# Shaping an antibody interface against a Fido domain

The target is a Fido domain-containing protein from Desulfurobacterium indicum. The site spans its N-terminus, several helices and the loops beside them, and the binder is an antibody Fv.

Target sequence: MVKLALHVHKKSIKNFGGRDGIRNKGLLISSIYTPCQTFGDFEPYSNDLEKISKILELIIKNHPFFDGNKRTAYLLTRILLRYIGFDIEATEDEKFNFLIKIAKNEITFSEIKNWIEKHIIRV

Starting Fv: VH: QVQLVQSGAEVKKPGSSVKVSCKASGGNSRLYIVSWVRQAPGQGLEWMGGINLILGTLNYAQKFQGRVTITADESTSTAYMELSSLRSEDTAVYYCARHNLVVDAPAFWGQGTLVTVSS VL: DIVMTQSPDSLAVSLGERATINCKSSQSILDPKVQINFLAWYQQKPGQPPKLLIYWASRRLSGVPDRFSGSGSGTDFTLTISSLQAEDVAVYYCQQDLEGVLTFGQGTKVEIK

Folding the sequences together gives this model.
Amino acid sequence: MVKLALHVHKKSIKNFGGRDGIRNKGLLISSIYTPCQTFGDFEPYSNDLEKISKILELIIKNHPFFDGNKRTAYLLTRILLRYIGFDIEATEDEKFNFLIKIAKNEITFSEIKNWIEKHIIRV
Amino acid sequence: QVQLVQSGAEVKKPGSSVKVSCKASGGNSRLYIVSWVRQAPGQGLEWMGGINLILGTLNYAQKFQGRVTITADESTSTAYMELSSLRSEDTAVYYCARHNLVVDAPAFWGQGTLVTVSS
Amino acid sequence: DIVMTQSPDSLAVSLGERATINCKSSQSILDPKVQINFLAWYQQKPGQPPKLLIYWASRRLSGVPDRFSGSGSGTDFTLTISSLQAEDVAVYYCQQDLEGVLTFGQGTKVEIK
């Protein structure tokens, strides 16, 4: 998971710019690890949407990278969703408003999960 | 919880090939990342290779490059390892292991498949 | 491939005493970007598959007893069993995964003295 997040961040900086690098490695590790402690490890994987939603929230709120935290968190969310047979279908305005609400702490975890569930499509 | 169930024991002749299956069942049966590890009688663990289905990548240990083929069928939640040009020193128990995505390590192991290579 | 070398090959320890297993890598397995050593420790009992105990050199997997601890960084790592119990008789392996090609140490057999 940490290796995947680093790969996604590097791609995000390459495609959209910003300062590369990790601002706080401890926050990166906790943003990824805390959801798995809350639900156990990925065994069982019955709560994949909850884990993915929590990782998205924590990367955005904890800001572990210098730049590209929202972009990295969202792209990582899409990659993990695609592996389990889903993707997000949302307009750029819906996406922007959603991510900004997370960053401003204006949306609860339950609402984050519900937003993802409302916007996923099977692929 | 998830269980990895491997195909049964096999007896093979030198020069032949073996294909071992590894099916994830129960709980979340997604494969994600699967490693193949073998253990000859009385010997240590030896990683053969692995498949990363999230990134779509394959890695093989240098020793097995050219003889091992790892594939997966996500529709049946089954990974496969095929070892060709078998020799007597390939007699071993072959394990599949699904990685824990958080810890980046093999964590959920199959029961093992004994492959015996004898003339 | 990165070579992992364990010492000792076998170890006899009295019940309740400390067991110490060392693992050395042929090159550093510390990822410089995140400062994580991608090193794991496994326990294997006869006739059973390996069981993951420790990841990232020092973190215990959920359900692993507190007497198991891992330490070290770079090339030198240690698994410690603070008070050996009868059920800890097993072979222990270290394993690295810095760059997606995994390697195991040769194993250390732990026995009751």

All structures and effects on binding here are computed predictions, not measurements. Numbering is sequential along each chain, rather than following an antibody scheme. Each step is compared with the parent sequence, the best design so far.

## Heavy-chain loops and the target's N-terminal region

With heavy-chain R98F + light-chain L98I, predicted binding is essentially unchanged. The arginine's salt bridge to target E43 disappears, as does the leucine's backbone hydrogen bond to target K3. The pose shifts, and new heavy-chain contacts with target F39, Y83 and V123 may compensate. The parent sequence stays.

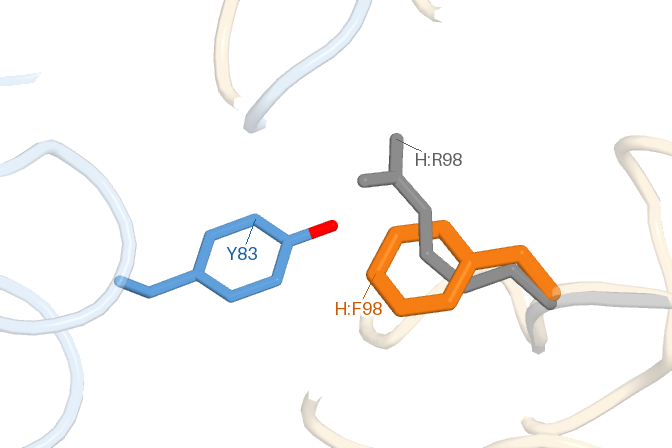
Heavy-chain R98F near target Y83, with the old binder overlaid on the new pose, the old side chain gray, the new one orange and the target blue. These views use one predicted model apiece and draw its polar contacts as dashes; the text counts only contacts that most of the models share.

Heavy-chain L55Y + L101G is predicted to bind far worse. In the parent sequence, heavy-chain L55 rests against target L4, while L101 touches target M1 and hydrogen-bonds to it, backbone to backbone. The variant cannot be placed reliably, and neither mutation can be blamed alone.

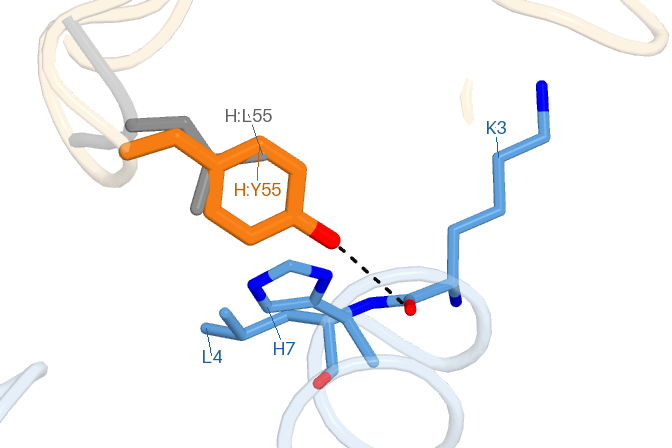
Heavy-chain L55Y beside target K3, L4 and H7.

Heavy-chain L55I improves predicted binding and is carried forward. The side chain trades target L4 for H7, suggesting that isoleucine's branching suits this spot on the helix. Elsewhere, heavy-chain V102 gains contact with target P44, and light-chain R59 leaves target Y33.

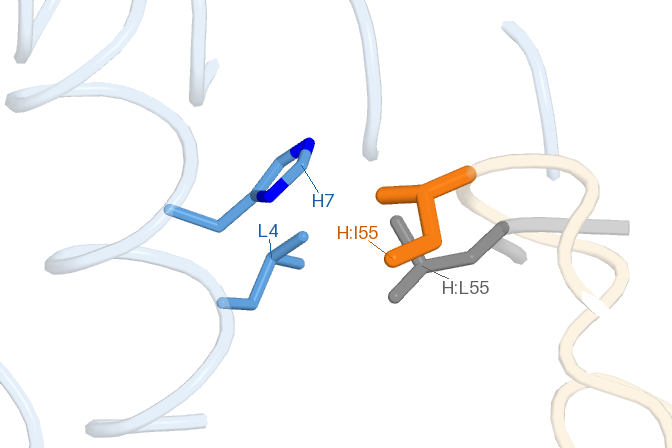
Heavy-chain L55I with target L4 and H7.

## The light-chain framework and surrounding loops

For light-chain V34L + Y55R, predicted affinity is much lower. Light-chain V34 lies against target V2 and L6, whereas framework Y55 has no steady target contact in this parent sequence. With no dependable model of the variant complex, the cause remains open.

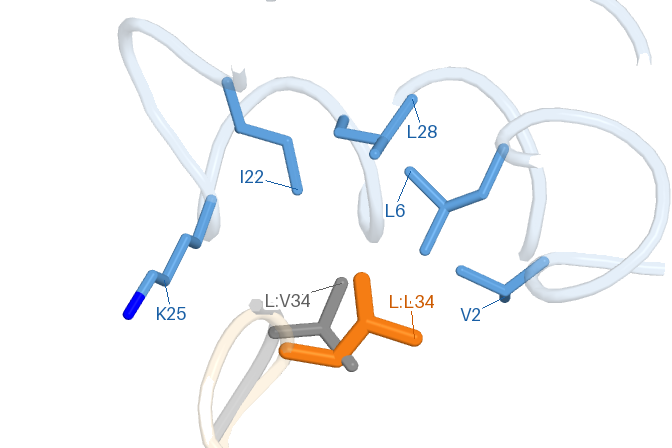
Light-chain V34L among target V2, L6, I22, K25 and L28.

Heavy-chain R30K + light-chain Y55M reduces predicted binding. The arginine leans on target Y83 and I84 and hydrogen-bonds to the Y83 backbone; lysine keeps the charge but holds none of these contacts. Light-chain position 55 makes no steady contact either way. The pose also moves, separating the heavy chain from target Y45.

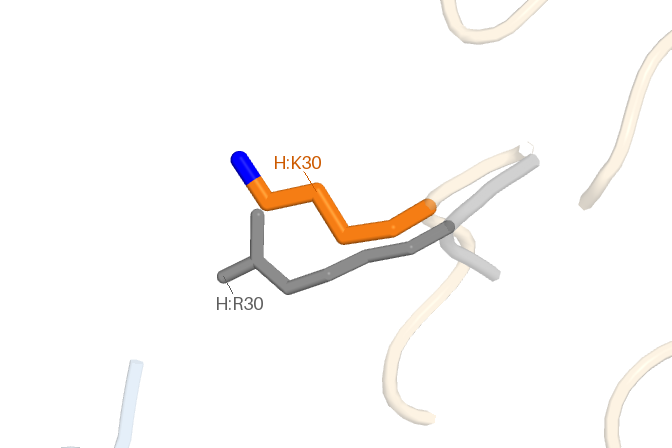
Heavy-chain R30K, with the old binder overlaid on the new pose and no target residue close enough to draw.

Heavy-chain L101F + light-chain Y55D is strongly disfavored by the calculation. The leucine bonds through its backbone to target M1 and touches target Y45, while the variant's placement is uncertain. A bulkier ring or a new framework charge could be responsible.

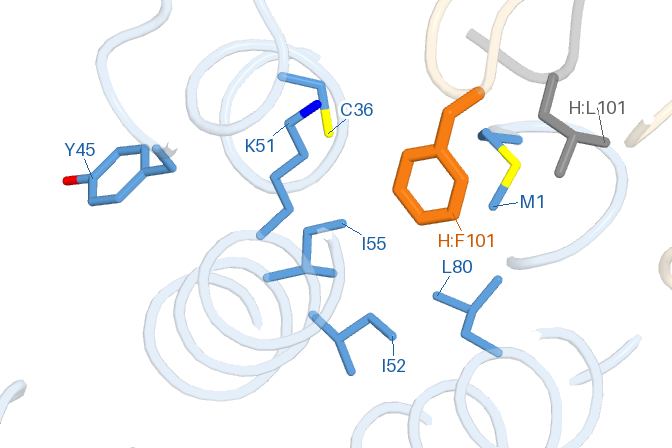
Heavy-chain L101F with target residues including M1, C36, Y45 and L80.

## CDR-H1, CDR-L1 and CDR-H3

With heavy-chain Y32G + light-chain D31Q, predicted binding is stronger, and both mutations enter the parent sequence. The tyrosine lies against target Y45 and Y83, but glycine only grazes Y83. Glutamine brushes target L6, where aspartate has no steady contact. The pose shifts away from target P44 and Y45. Removing the ring may let the Fv settle differently, though the contacts alone do not explain the gain.

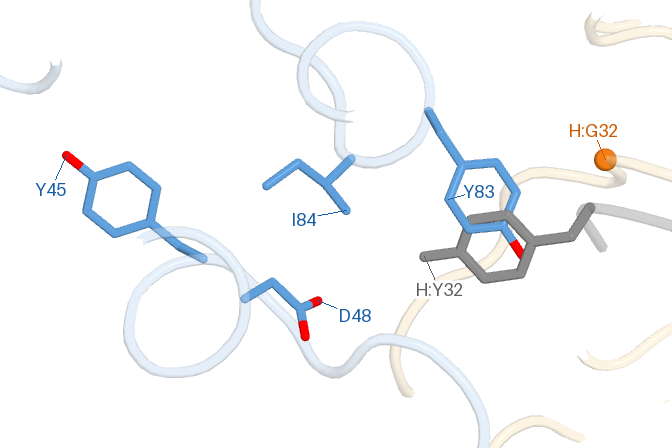
Heavy-chain Y32G near target Y45, D48, Y83 and I84.

Heavy-chain L101V + D104W makes predicted binding far weaker. Both original residues hydrogen-bond to the backbone of target M1; leucine also meets target Y83, and aspartate target K3. No reliable pose emerges, plausibly because tryptophan cannot replace a small hydrogen-bond acceptor, although valine may contribute.

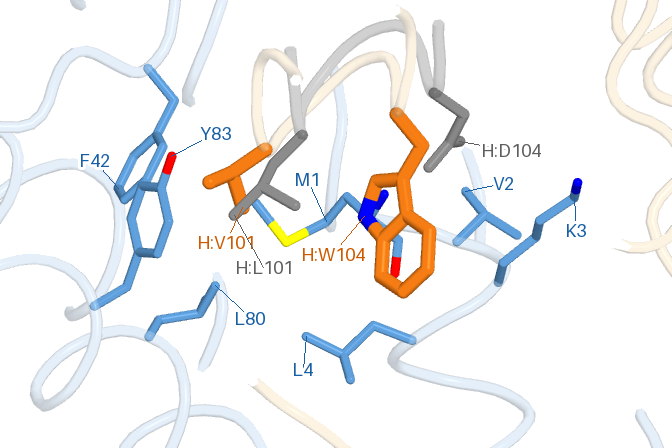
Heavy-chain L101V + D104W with target residues including M1, V2, K3 and Y83.

Heavy-chain D104Y + light-chain V34S sharply lowers predicted affinity. This step removes both the carboxylate that holds target M1 and the hydrophobic side chain covering target V2 and L6. Either loss could matter, and the variant's contacts cannot be assigned.

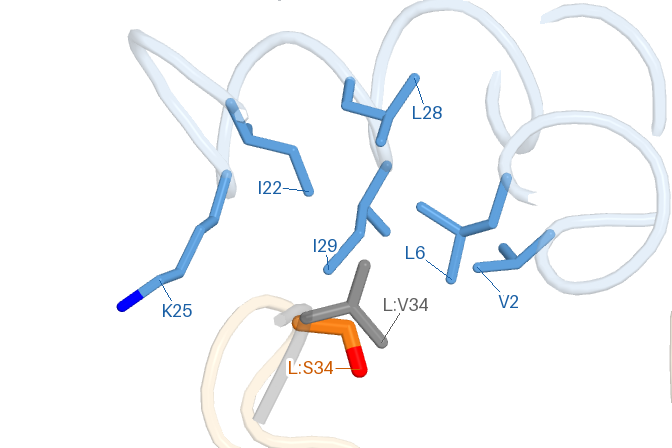
Light-chain V34S, overlaid on the earlier pose, near target V2, L6, I22 and I29.

## Loops facing the target's helices

Light-chain V34W + W56V leaves predicted binding about the same and is not retained. At position 34, tryptophan gives up target V2, keeps L6 and reaches I22, L28 and F65. Position 56 switches from target V2 to Y33, and CDR-H3 adds hydrogen bonds to the target's N-terminal backbone. More contacts do not guarantee a better prediction.

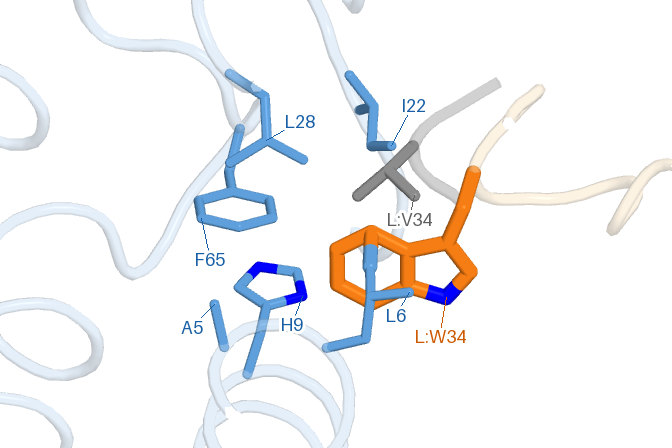
Light-chain V34W near target L6, I22, L28 and F65, with the old binder overlaid on the new pose.

For heavy-chain I55L + light-chain F38W, predicted affinity hardly moves, so the parent sequence stands. The restored leucine touches target L4 as well as H7, and tryptophan adds target V2 to phenylalanine's contact with K3. Since isoleucine is favored in the earlier single mutation, these two changes may offset each other.

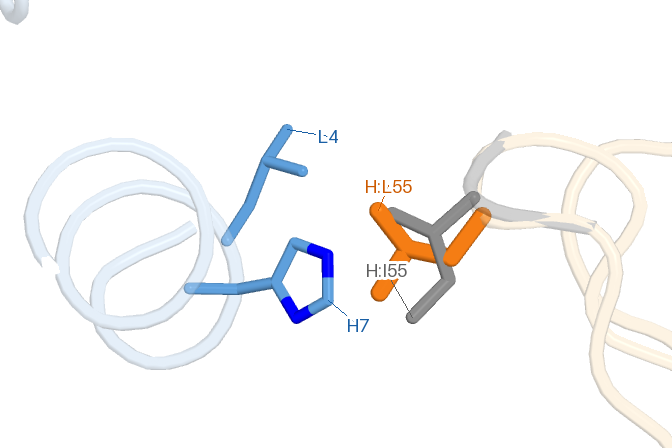
Heavy-chain I55L beside target L4 and H7.

## CDR-H3 and its neighboring loops

Heavy-chain N100H has little effect on predicted binding and is set aside. Asparagine touches target G40 and hydrogen-bonds to its backbone, whereas histidine only skims target Q37 and F39. New contacts from light-chain Y55 and R59 to target Y33 may balance the loss.

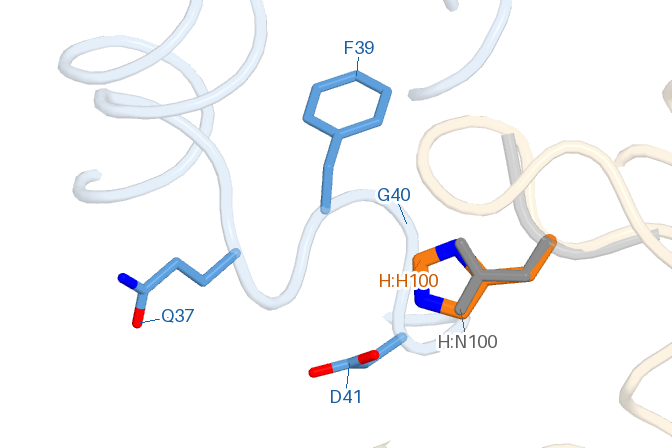
Heavy-chain N100H with target Q37, F39, G40 and D41.

Heavy-chain I54F + V103I is predicted to bind better and becomes the parent sequence. Phenylalanine keeps the contacts with target L4 and Y83 and extends to I79, so its ring may fill this hydrophobic patch more fully. Heavy-chain position 103 has no steady contact before or after, but its contribution cannot be excluded. Light-chain W56 loses touch with target V2.

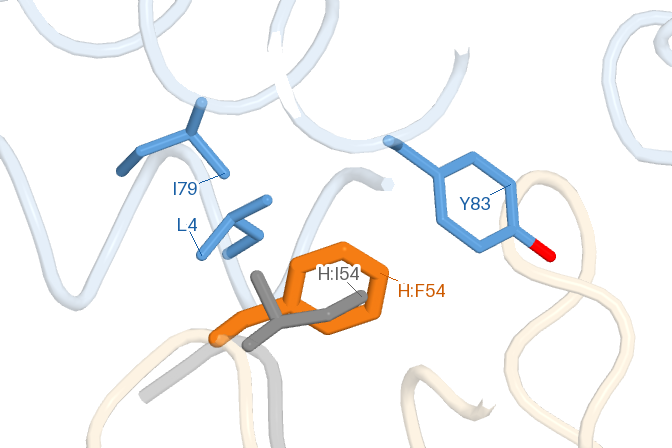
Heavy-chain I54F with target L4, I79 and Y83.

Heavy-chain H99I + light-chain I36Y is favored by the calculation, and both mutations are kept. On the light chain, tyrosine rests on target I29, replacing faint contacts with V2 and I29. Heavy-chain I99 lightly touches target D41 and Y83, where histidine has no steady partner. Heavy-chain N28 also gains hydrogen bonds to target F42 and E43, so the benefit may be partly indirect.

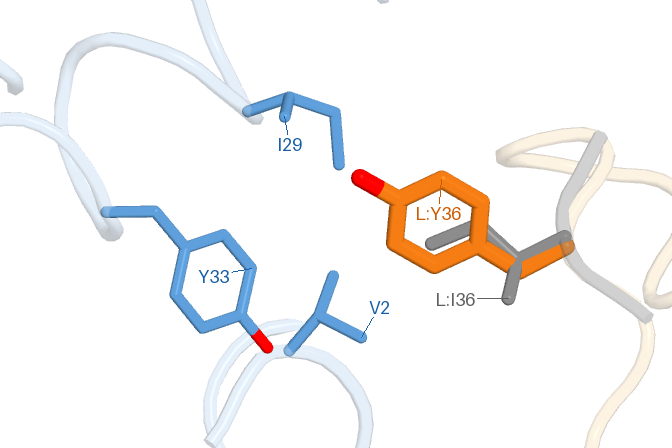
Light-chain I36Y near target V2, I29 and Y33.

With heavy-chain D104Y + light-chain D97E, predicted binding is greatly reduced. Heavy-chain D104 hydrogen-bonds to the backbone of target M1 and V2, while light-chain D97 forms a salt bridge with target K3. The variant has no trustworthy pose; removing one carboxylate and extending the other's reach may disrupt this polar cluster.

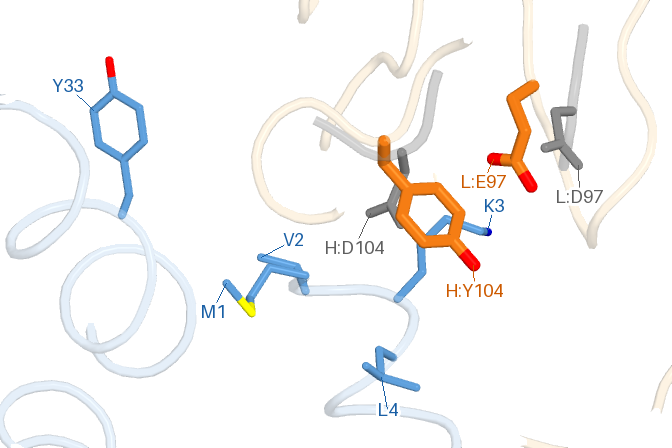
Heavy-chain D104Y + light-chain D97E with target M1, V2, K3, L4 and Y33.

## The whole interface

The best design carries heavy-chain Y32G + I54F + L55I + H99I + V103I and light-chain D31Q + I36Y. It is predicted to bind far better than the starting Fv, with a confidently modelled interface.

Final Fv: VH: QVQLVQSGAEVKKPGSSVKVSCKASGGNSRLGIVSWVRQAPGQGLEWMGGINLFIGTLNYAQKFQGRVTITADESTSTAYMELSSLRSEDTAVYYCARINLVIDAPAFWGQGTLVTVSS VL: DIVMTQSPDSLAVSLGERATINCKSSQSILQPKVQYNFLAWYQQKPGQPPKLLIYWASRRLSGVPDRFSGSGSGTDFTLTISSLQAEDVAVYYCQQDLEGVLTFGQGTKVEIK

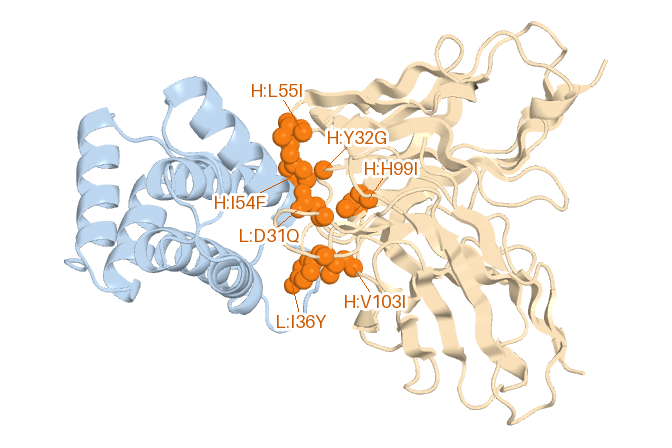
The final complex, with the target pale blue, the binder pale orange and side chains that differ from the start as orange spheres.

The predictions favor a polar grip on the target's N-terminus. Aspartates at heavy-chain 104 and light-chain 97 engage target M1 through K3, while heavy-chain L101 and V102 combine backbone hydrogen bonds to M1 with hydrophobic contacts nearby.

Around this center, they favor hydrophobic and aromatic side chains: heavy-chain I55 against target H7, heavy-chain F54 against target I79 and Y83, and light-chain Y36 against target I29. The favored heavy chain also keeps arginine at 30, beside target Y83, and has glycine at 32. Among the retained mutations, only heavy-chain L55I is tested alone.

The calculations argue against replacing heavy-chain L101, putting an aromatic residue at heavy-chain 104 or changing light-chain framework Y55. Every such variant is predicted to bind worse, although each carries a second mutation that may share the responsibility.